# Nanobody swaps against acetyltransferase YafP

The target, YafP from Enterobacteriaceae: MHIRAYRDSDLPLLCQIFLRAVRETASRDYTPGQIAAWAQVDETRWRQKLADSIGLVAVVNSQPVGFITAIGTHIDLLFVSPDRARQGIGARLSRRSAFSIQRKS

The starting nanobody, numbered sequentially rather than by an antibody scheme: QVQLQESGGGLVQAGGSLRLSCAASGSVSRLFDMGWYRQAPGKQRELVAHSAELMKDHYADSVKGRFTISRDNAKNTVYLQMNSLKPEDTAVYYCNAALTPGRPGRGGYWGQGTQVTVSS

The two are predicted to dock like this:
Amino acid sequence: MHIRAYRDSDLPLLCQIFLRAVRETASRDYTPGQIAAWAQVDETRWRQKLADSIGLVAVVNSQPVGFITAIGTHIDLLFVSPDRARQGIGARLSRRSAFSIQRKS
Amino acid sequence: QVQLQESGGGLVQAGGSLRLSCAASGSVSRLFDMGWYRQAPGKQRELVAHSAELMKDHYADSVKGRFTISRDNAKNTVYLQMNSLKPEDTAVYYCNAALTPGRPGRGGYWGQGTQVTVSS
């Protein structure tokens, strides 16, 4: 696994990671009505968010498996593919994002 | 930690309008996702409207076309404009600030609620 900067071509895969994570891994924290509200993608809003963010992507076997975004000094989005759950990918993304945030002035 | 305060509830006749406000305060640098829920006596709390940065506004079928959610990010405030009110809209209305999905250790925040009563 390696971590790299987000690029615009990643967007469709990141949206799928988000949708699966909401539907499969976050569902025990939310009601079905909340899941219906959250399990949607608006690519225009996503592109604008990522253009305004520091984004990092975790890659395994040439495939994106997780991502994190930060705005200013705050982590905004963090999602990991359900297929890679509990492999420490979220923690590695968080640590790498924290270093990037701390070095930015 | 975030505190949410609803306001704008009250008694109104059927066909009337109310505007609810929910102001967020505390250690939140900006609001990401906010929503309105309601709970009538003897019923489960249900989602009414949801406003999020990454998704289009979402409404329960029972309120579509009558209610409008809006937000003012500079004030950390979300609003619910309720038009053409019906007696079945009578409930306690709660504001919720939902954290971004998939972030471990972040829960949602709830306000104390504001009563809306619609008389026939």
């Amino acid at each position: 696994m390696h971590i790299r900067a987000y690029r615009d071509s990643d967007l469709p895969l990141l949206c799928q990671i988000f949708l699966r994570a909401v539907r499969e891994t976050a569902s025990r924290d939310y009601t079905p009505g909340q899941i219906a509200a959250w399990a949607q993608v608006d690519e225009t809003r996503w592109r604008q968010k990522l253009a305004d963010s520091i984004g990092l992507v975790a890659v395994v076997n040439s495939q994106p498996v997780g991502f994190i975004t930060a705005i200013g000094t705050h982590i905004d989005l963090l999602f990991v593919s359900p297929d890679r759950a509990r492999q420490g990918i979220g923690a590695r993304l968080s640590r790498r994002s924290a270093f990037s945030i701390q070095r930015k002035s | 930690q975030v505190q949410l305060q609803e306001s704008g509830g009250g008694l109104v006749q059927a066909g009337g309008s109310l505007r609810l406000s929910c102001a967020a305060s505390g250690s939140v640098s900006r609001l990401f996702d906010m929503g309105w829920y309601r709970q009538a006596p003897g019923k489960q709390r249900e989602l009414v409207a949801h406003s999020a940065e990454l998704m289009k506004d979402h409404y329960a079928d029972s309120v579509k076309g009558r209610f409008t959610i809006s937000r003012d990010n500079a004030k950390n405030t979300v609003y619910l404009q309720m038009n053409s009110l019906k007696p079945e809209d009578t409930a306690v209305y709660y504001c919720n600030a939902a954290l971004t999905p998939g972030r471990p250790g972040r829960g949602g925040y709830w306000g104390q609620g504001t009563q809306v009563t619609v008389s026939s």

Every structure and binding effect described here was computed, not observed.

## CDR2 and the target's Trp38–Lys49 stretch

Step 1, H50M+M55W, ranked worse than the starting design, which remained the parent (the best design so far). In CDR2, His50 had hydrogen-bonded to the target's Trp38, while Met55 lay against Trp38 and Gln40. The variant could not be placed reliably. Methionine lacks histidine's ring nitrogens, and tryptophan may have been too bulky.

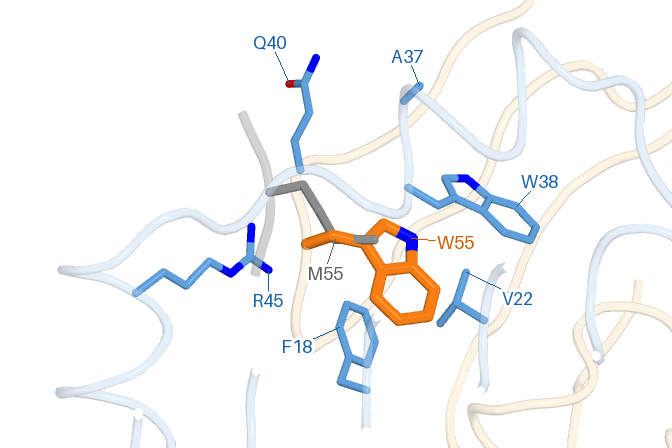
M55W near the target's Phe18, Trp38 and Gln40, with the old side chain gray, the new one orange and target residues blue. Only one of the repeated predictions is pictured each time, with dashes for its possible hydrogen bonds; the text goes by what most predictions agree on, which may be fewer bonds.

Step 2, L54T+A98Y, was predicted to weaken binding and was dropped. Leu54 had nestled against the target's Trp46, Leu77 and Lys49, a largely greasy site that small, polar threonine would probably fill poorly. Ala98 in CDR3 had no consistent contact, and the variant's position was uncertain.

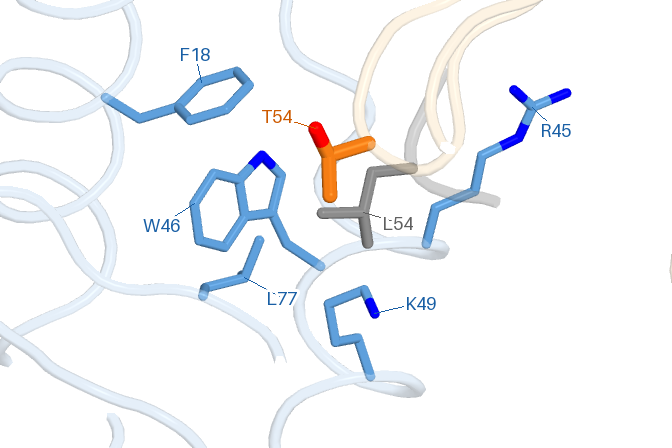
L54T beside the target's Trp46, Lys49 and Leu77.

Step 3, K56Y+L99I, was expected to hurt and was also discarded. Lys56 had made a backbone hydrogen bond to the target's Gln40, while Leu99 in CDR3 had no lasting partner. Tyrosine could in principle keep that bond, so these contacts did not explain why no dependable pose emerged.

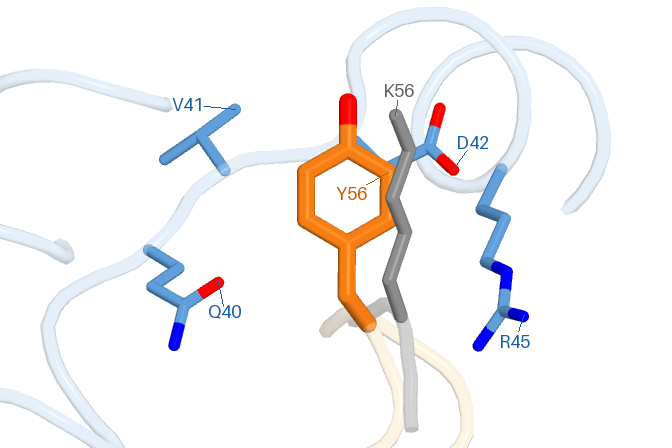
K56Y near the target's Gln40, Val41 and Asp42.

Step 4, M55L+L99R, was predicted to strengthen binding and became the parent. Leu55 kept methionine's contacts with the target's Trp38 and Gln40, added Phe18, Ala39 and Val41, and formed a backbone hydrogen bond to Arg45. The binder's Lys56 also settled against Gln40. Position 99 still made no regular contact, suggesting that branched, hydrophobic leucine fitted the pocket better, though neither swap was tried alone.

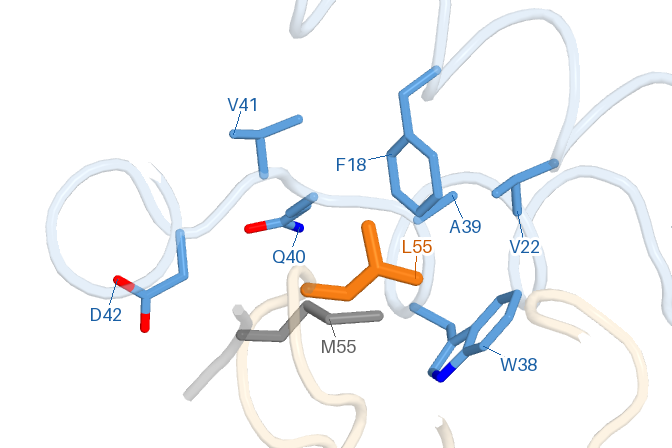
M55L among the target's Phe18, Trp38, Ala39, Gln40 and Val41.

## The hydrophobic surface around the target's Phe18

Step 5, L54S+G102W, ranked far worse, leaving the parent unchanged. Leu54 had by now also reached the target's Phe18 and Arg45, and Gly102 in CDR3 had grazed Val22, Thr25, Ala26 and Trp38. No trustworthy pose was found. Serine removed hydrophobic bulk, as threonine had, while tryptophan may have crowded the glycine's site.

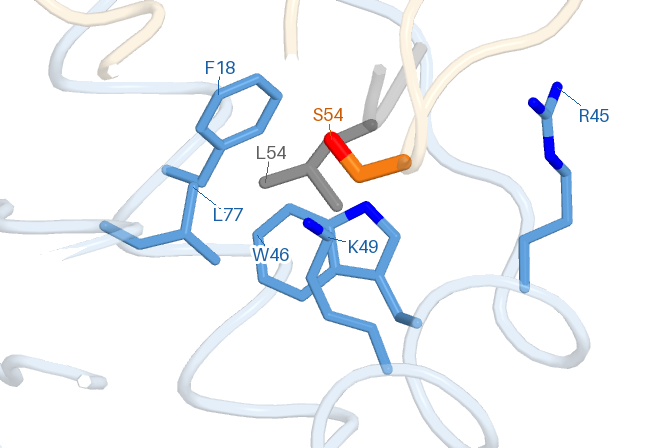
L54S with the target's Phe18, Trp46, Lys49 and Leu77.

Step 6, L55P+G102S, was predicted to be very damaging and was rejected. The binding mode became uncertain. Proline has no backbone NH and restricts the chain, which could have disturbed Leu55's backbone bond to the target's Arg45. Serine also added a side chain at the binder's position 102.

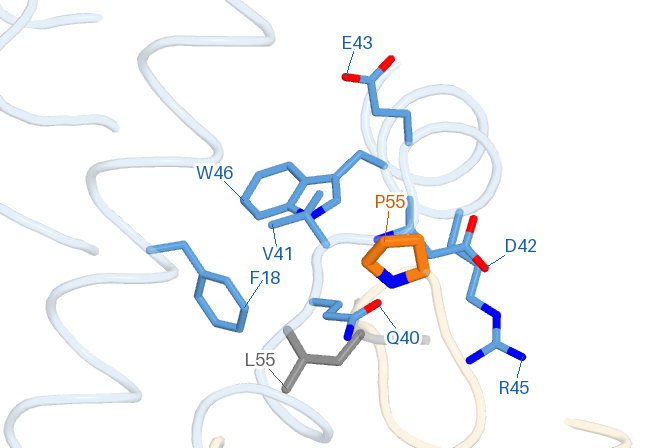
L55P, laid onto the parent's pose, near the target's Phe18, Gln40 and Arg45.

Step 7, S51P+P101K, was expected to hurt badly and was not kept. Ser51 in CDR2 had only brushed the target's Arg45, whereas Pro101 in CDR3 had rested on Val22. The variant had no convincing placement, perhaps because one loop gained a rigid proline while the other traded one for a charge beside a nonpolar surface.

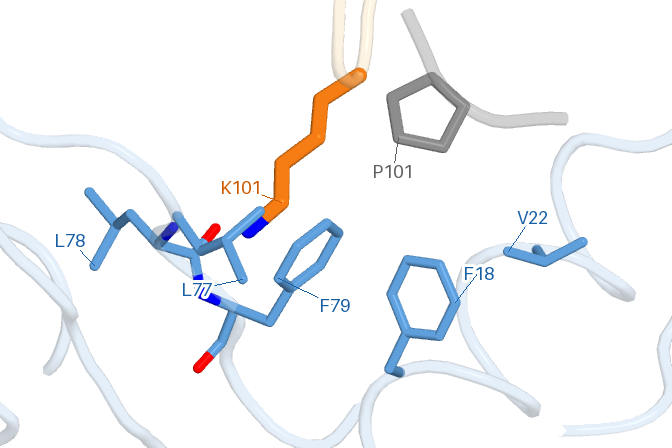
P101K, laid onto the parent's pose, near the target's Phe18, Val22 and Phe79.

Step 8, L55D+P104L, was predicted to weaken binding sharply, so the parent stood. Aspartate would bring a charge to Leu55's site beside the target's Phe18 and Trp38, where shedding water is costly. Pro104 in CDR3 had touched Trp38 and made a backbone hydrogen bond to the target's Tyr30. The new complex was too uncertain to show which change mattered.

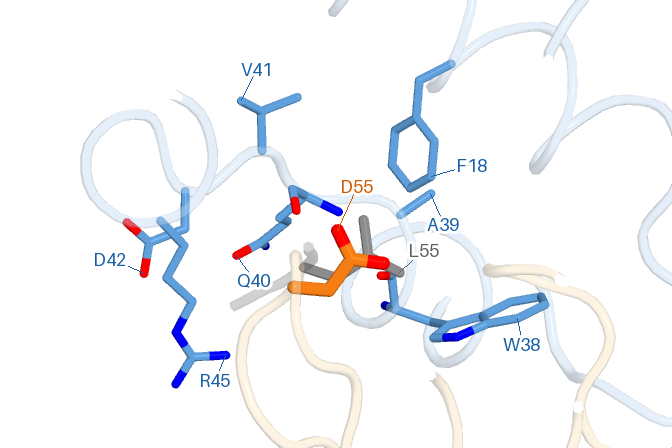
L55D beside the target's Phe18, Trp38 and Arg45.

Step 9, S51G+L55V, ranked much worse and was set aside. No reliable pose was obtained. Valine is hydrophobic but shorter than leucine and may not have spanned the target's Phe18 and Trp38. Glycine in place of the barely engaged Ser51 could also have loosened CDR2.

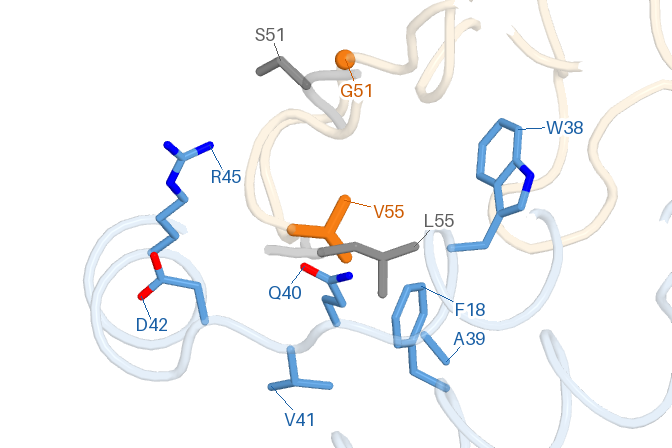
S51G+L55V with the target's Phe18, Trp38 and Arg45.

Step 10, R30M+L55K, was predicted to be very harmful and went no further. Arg30 in CDR1 had hydrogen-bonded to the backbone of the target's Ile75, a role methionine's side chain cannot fill. Lysine brought a positive charge to Leu55's site, and the variant's placement was again doubtful.

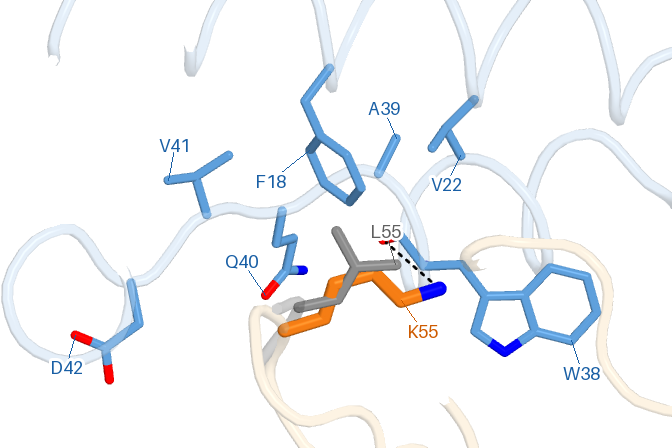
L55K near the target's Phe18, Val22 and Trp38.

## The CDR3 edge along the target's Thr25–Tyr30

Step 11, A98G+R106K, was predicted to be advantageous and supplied the next parent. Arg106 had only skimmed the target's Asp29 and Tyr30, but Lys106 lay against both. The slimmer side chain may have fitted more closely while staying positive beside the aspartate. Position 98 made no steady contact before or after, although glycine could have helped the loop adjust.

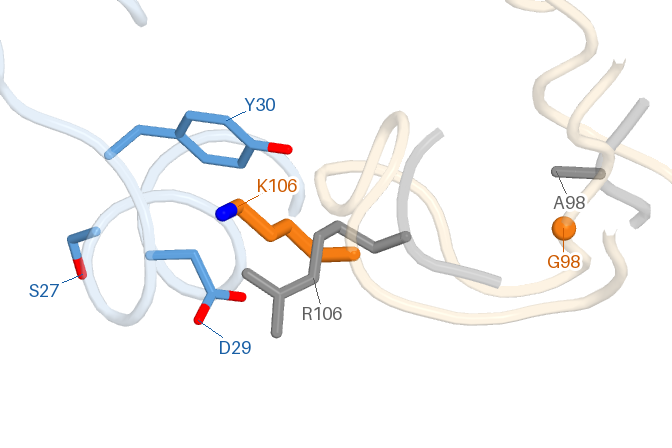
A98G+R106K with the target's Ser27, Asp29 and Tyr30.

Step 12, A52G+T100I, ranked better and was carried forward. Gly52 lost alanine's faint contact with the target's Arg45, and Ile100 grazed Thr25 just as threonine had. The binder's Leu54 no longer reached Phe18. These contacts did not account for the gain.

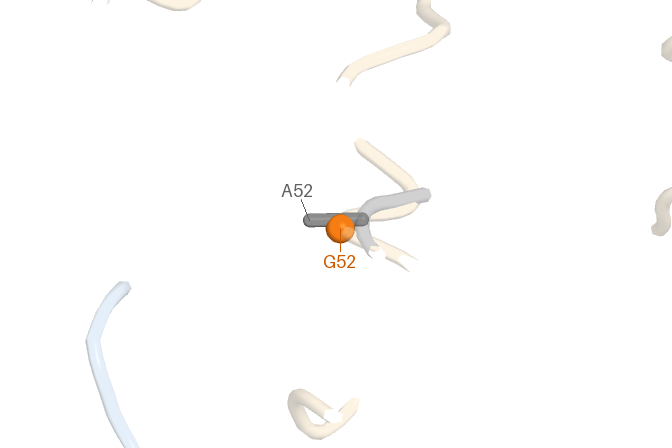
A52G, with no target residue close enough to be drawn.

## Where the loops meet the target's helices and strands

Step 13, L55G+G105D, was predicted to weaken binding greatly, and the parent was retained. Gly55 kept the backbone bond to the target's Arg45 but lost Phe18, Ala39 and Gln40, while position 105 still only skimmed Tyr30. The binder shifted, gaining some CDR2 contacts, but Arg30 lost its bond to the target's Asp76 backbone and Phe32 left Leu77 and Phe79. The leucine side chain may therefore have helped hold CDR1 in place too.

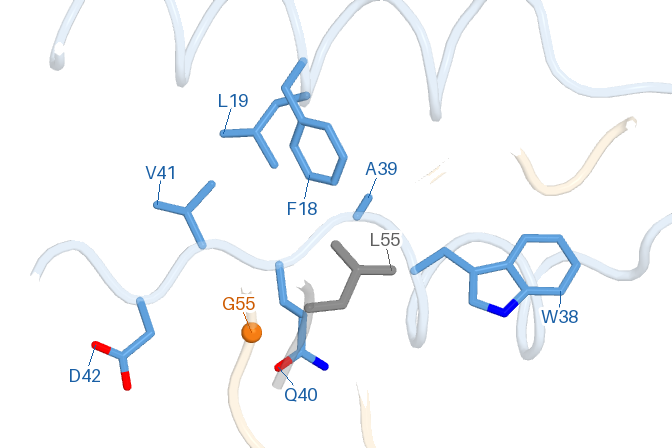
L55G near the target's Phe18, Ala39 and Gln40.

Step 14, F32L+R103T, was expected to hurt substantially and was dropped. Phe32 in CDR1 had pressed against the target's Phe18, Leu77 and Phe79, whereas leucine barely reached Leu77. Thr103 lost arginine's salt bridge to the target's Asp29 and only brushed Thr25 and Trp38. New contacts from the binder's Leu54 and Ile100 apparently did not make up for the aromatic packing and charge pair.

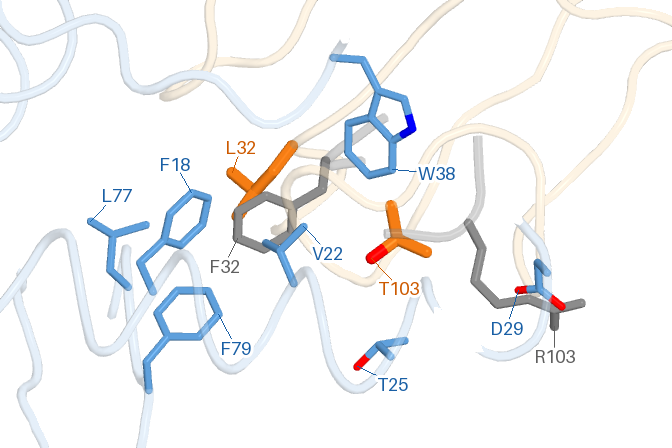
F32L+R103T with the target's Phe18, Thr25, Asp29, Leu77 and Phe79.

Step 15, P101Y+G102L, ranked far below the parent and was discarded. Pro101 had rested on the target's Phe79. In a shifted pose, Tyr101 met Phe18 and Trp38, while Leu102 took over Phe79 and made a backbone bond to Tyr30. The binder's Arg30 lost its bonds to Asp76, and Phe32 left Leu77. The added bulk seemed to buy CDR3 contacts at CDR1's expense.

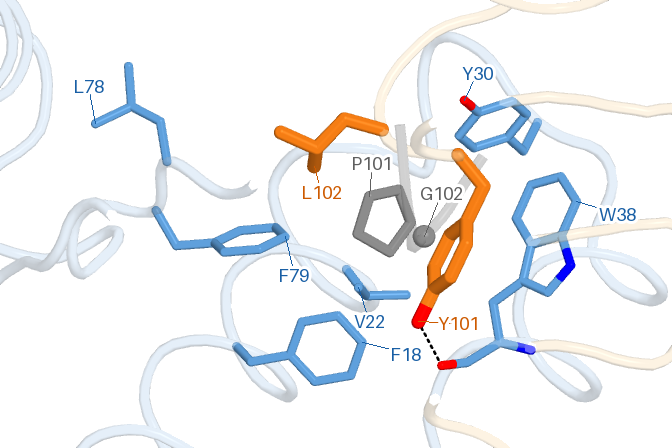
P101Y+G102L, with the parent laid onto the new pose, near the target's Phe18, Tyr30, Trp38 and Phe79.

Step 16, R103I+P104L, was predicted to be highly damaging and was not adopted. Ile103 still touched the target's Thr25 but could not pair with Asp29. Leu104 kept the backbone bond to Tyr30 but lost proline's packing against Tyr30 and Trp38. The binder's Lys106 also left Tyr30, though Leu54 regained Phe18. Both the charge and the compact ring probably mattered.

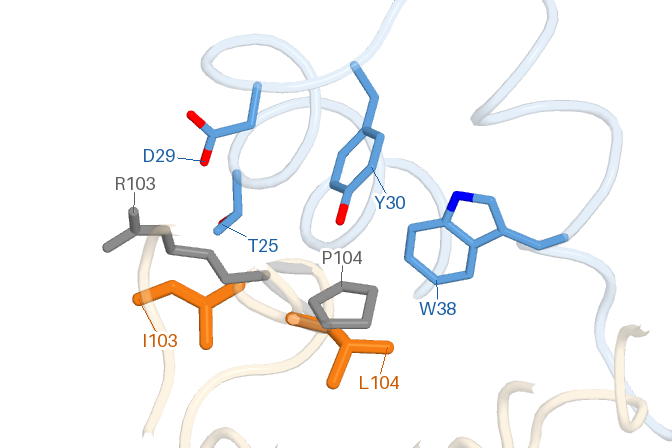
R103I+P104L with the target's Thr25, Asp29, Tyr30 and Trp38.

Step 17, L55M+R99S, ranked far worse and left the parent in place. Met55 kept the target's Gln40 and the Arg45 backbone bond, but exchanged Phe18 and Ala39 for Trp38. Position 99 remained without a partner. The binder slid toward its starting arrangement, with framework Tyr37 bonding to the target's Gln34 while CDR1 lost Asp76, Leu77 and Phe79. This again suggested that leucine helped set the pose, though both swaps changed together.

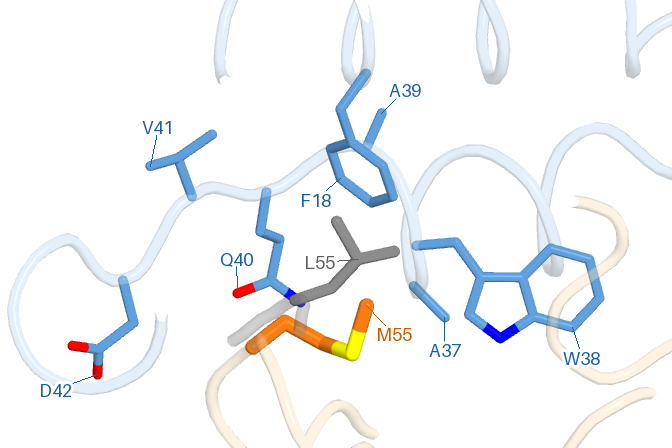
L55M near the target's Phe18, Trp38, Ala39 and Gln40.

## The whole interface

The best design came from step 12 and carried A52G+M55L+A98G+L99R+T100I+R106K. It ranked far better than the start, with a confidently predicted interface.

Its sequence: QVQLQESGGGLVQAGGSLRLSCAASGSVSRLFDMGWYRQAPGKQRELVAHSGELLKDHYADSVKGRFTISRDNAKNTVYLQMNSLKPEDTAVYYCNAGRIPGRPGKGGYWGQGTQVTVSS

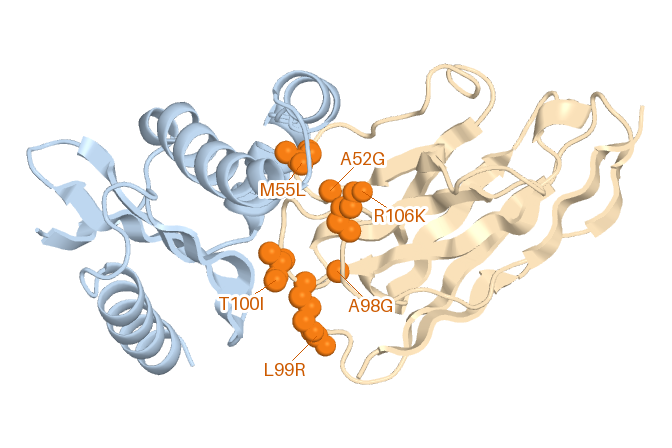
The final complex, with the target pale blue, the binder pale orange and side chains that differ from the start as orange spheres.

Because swaps came in pairs, individual preferences remained inferences. The predictions favored a hydrophobic center: leucine at binder position 54 against the target's Trp46 and Leu77, leucine at 55 against Phe18, and an aromatic ring at 32 against Phe18, Leu77 and Phe79. In CDR3 they favored compact residues, with Pro101 on the target's Phe79, glycine at 102, and Pro104 on Tyr30 and Trp38. The binder's His50 and His58 also lay against Trp38.

Around that center, the modelled interface matched charges: the binder's Arg30 with the target's Asp76, Glu53 with Lys49, Asp57 with Arg45, and Arg103 with Asp29, with Lys106 alongside. The binder's backbone at 54–56 hydrogen-bonded to the target's Gln40–Trp46 stretch.

The predictions argued against small polar residues at 54, any tested replacement for Leu55, extra bulk at 101–102, a smaller side chain at 32, and loss of the positive charge at 103.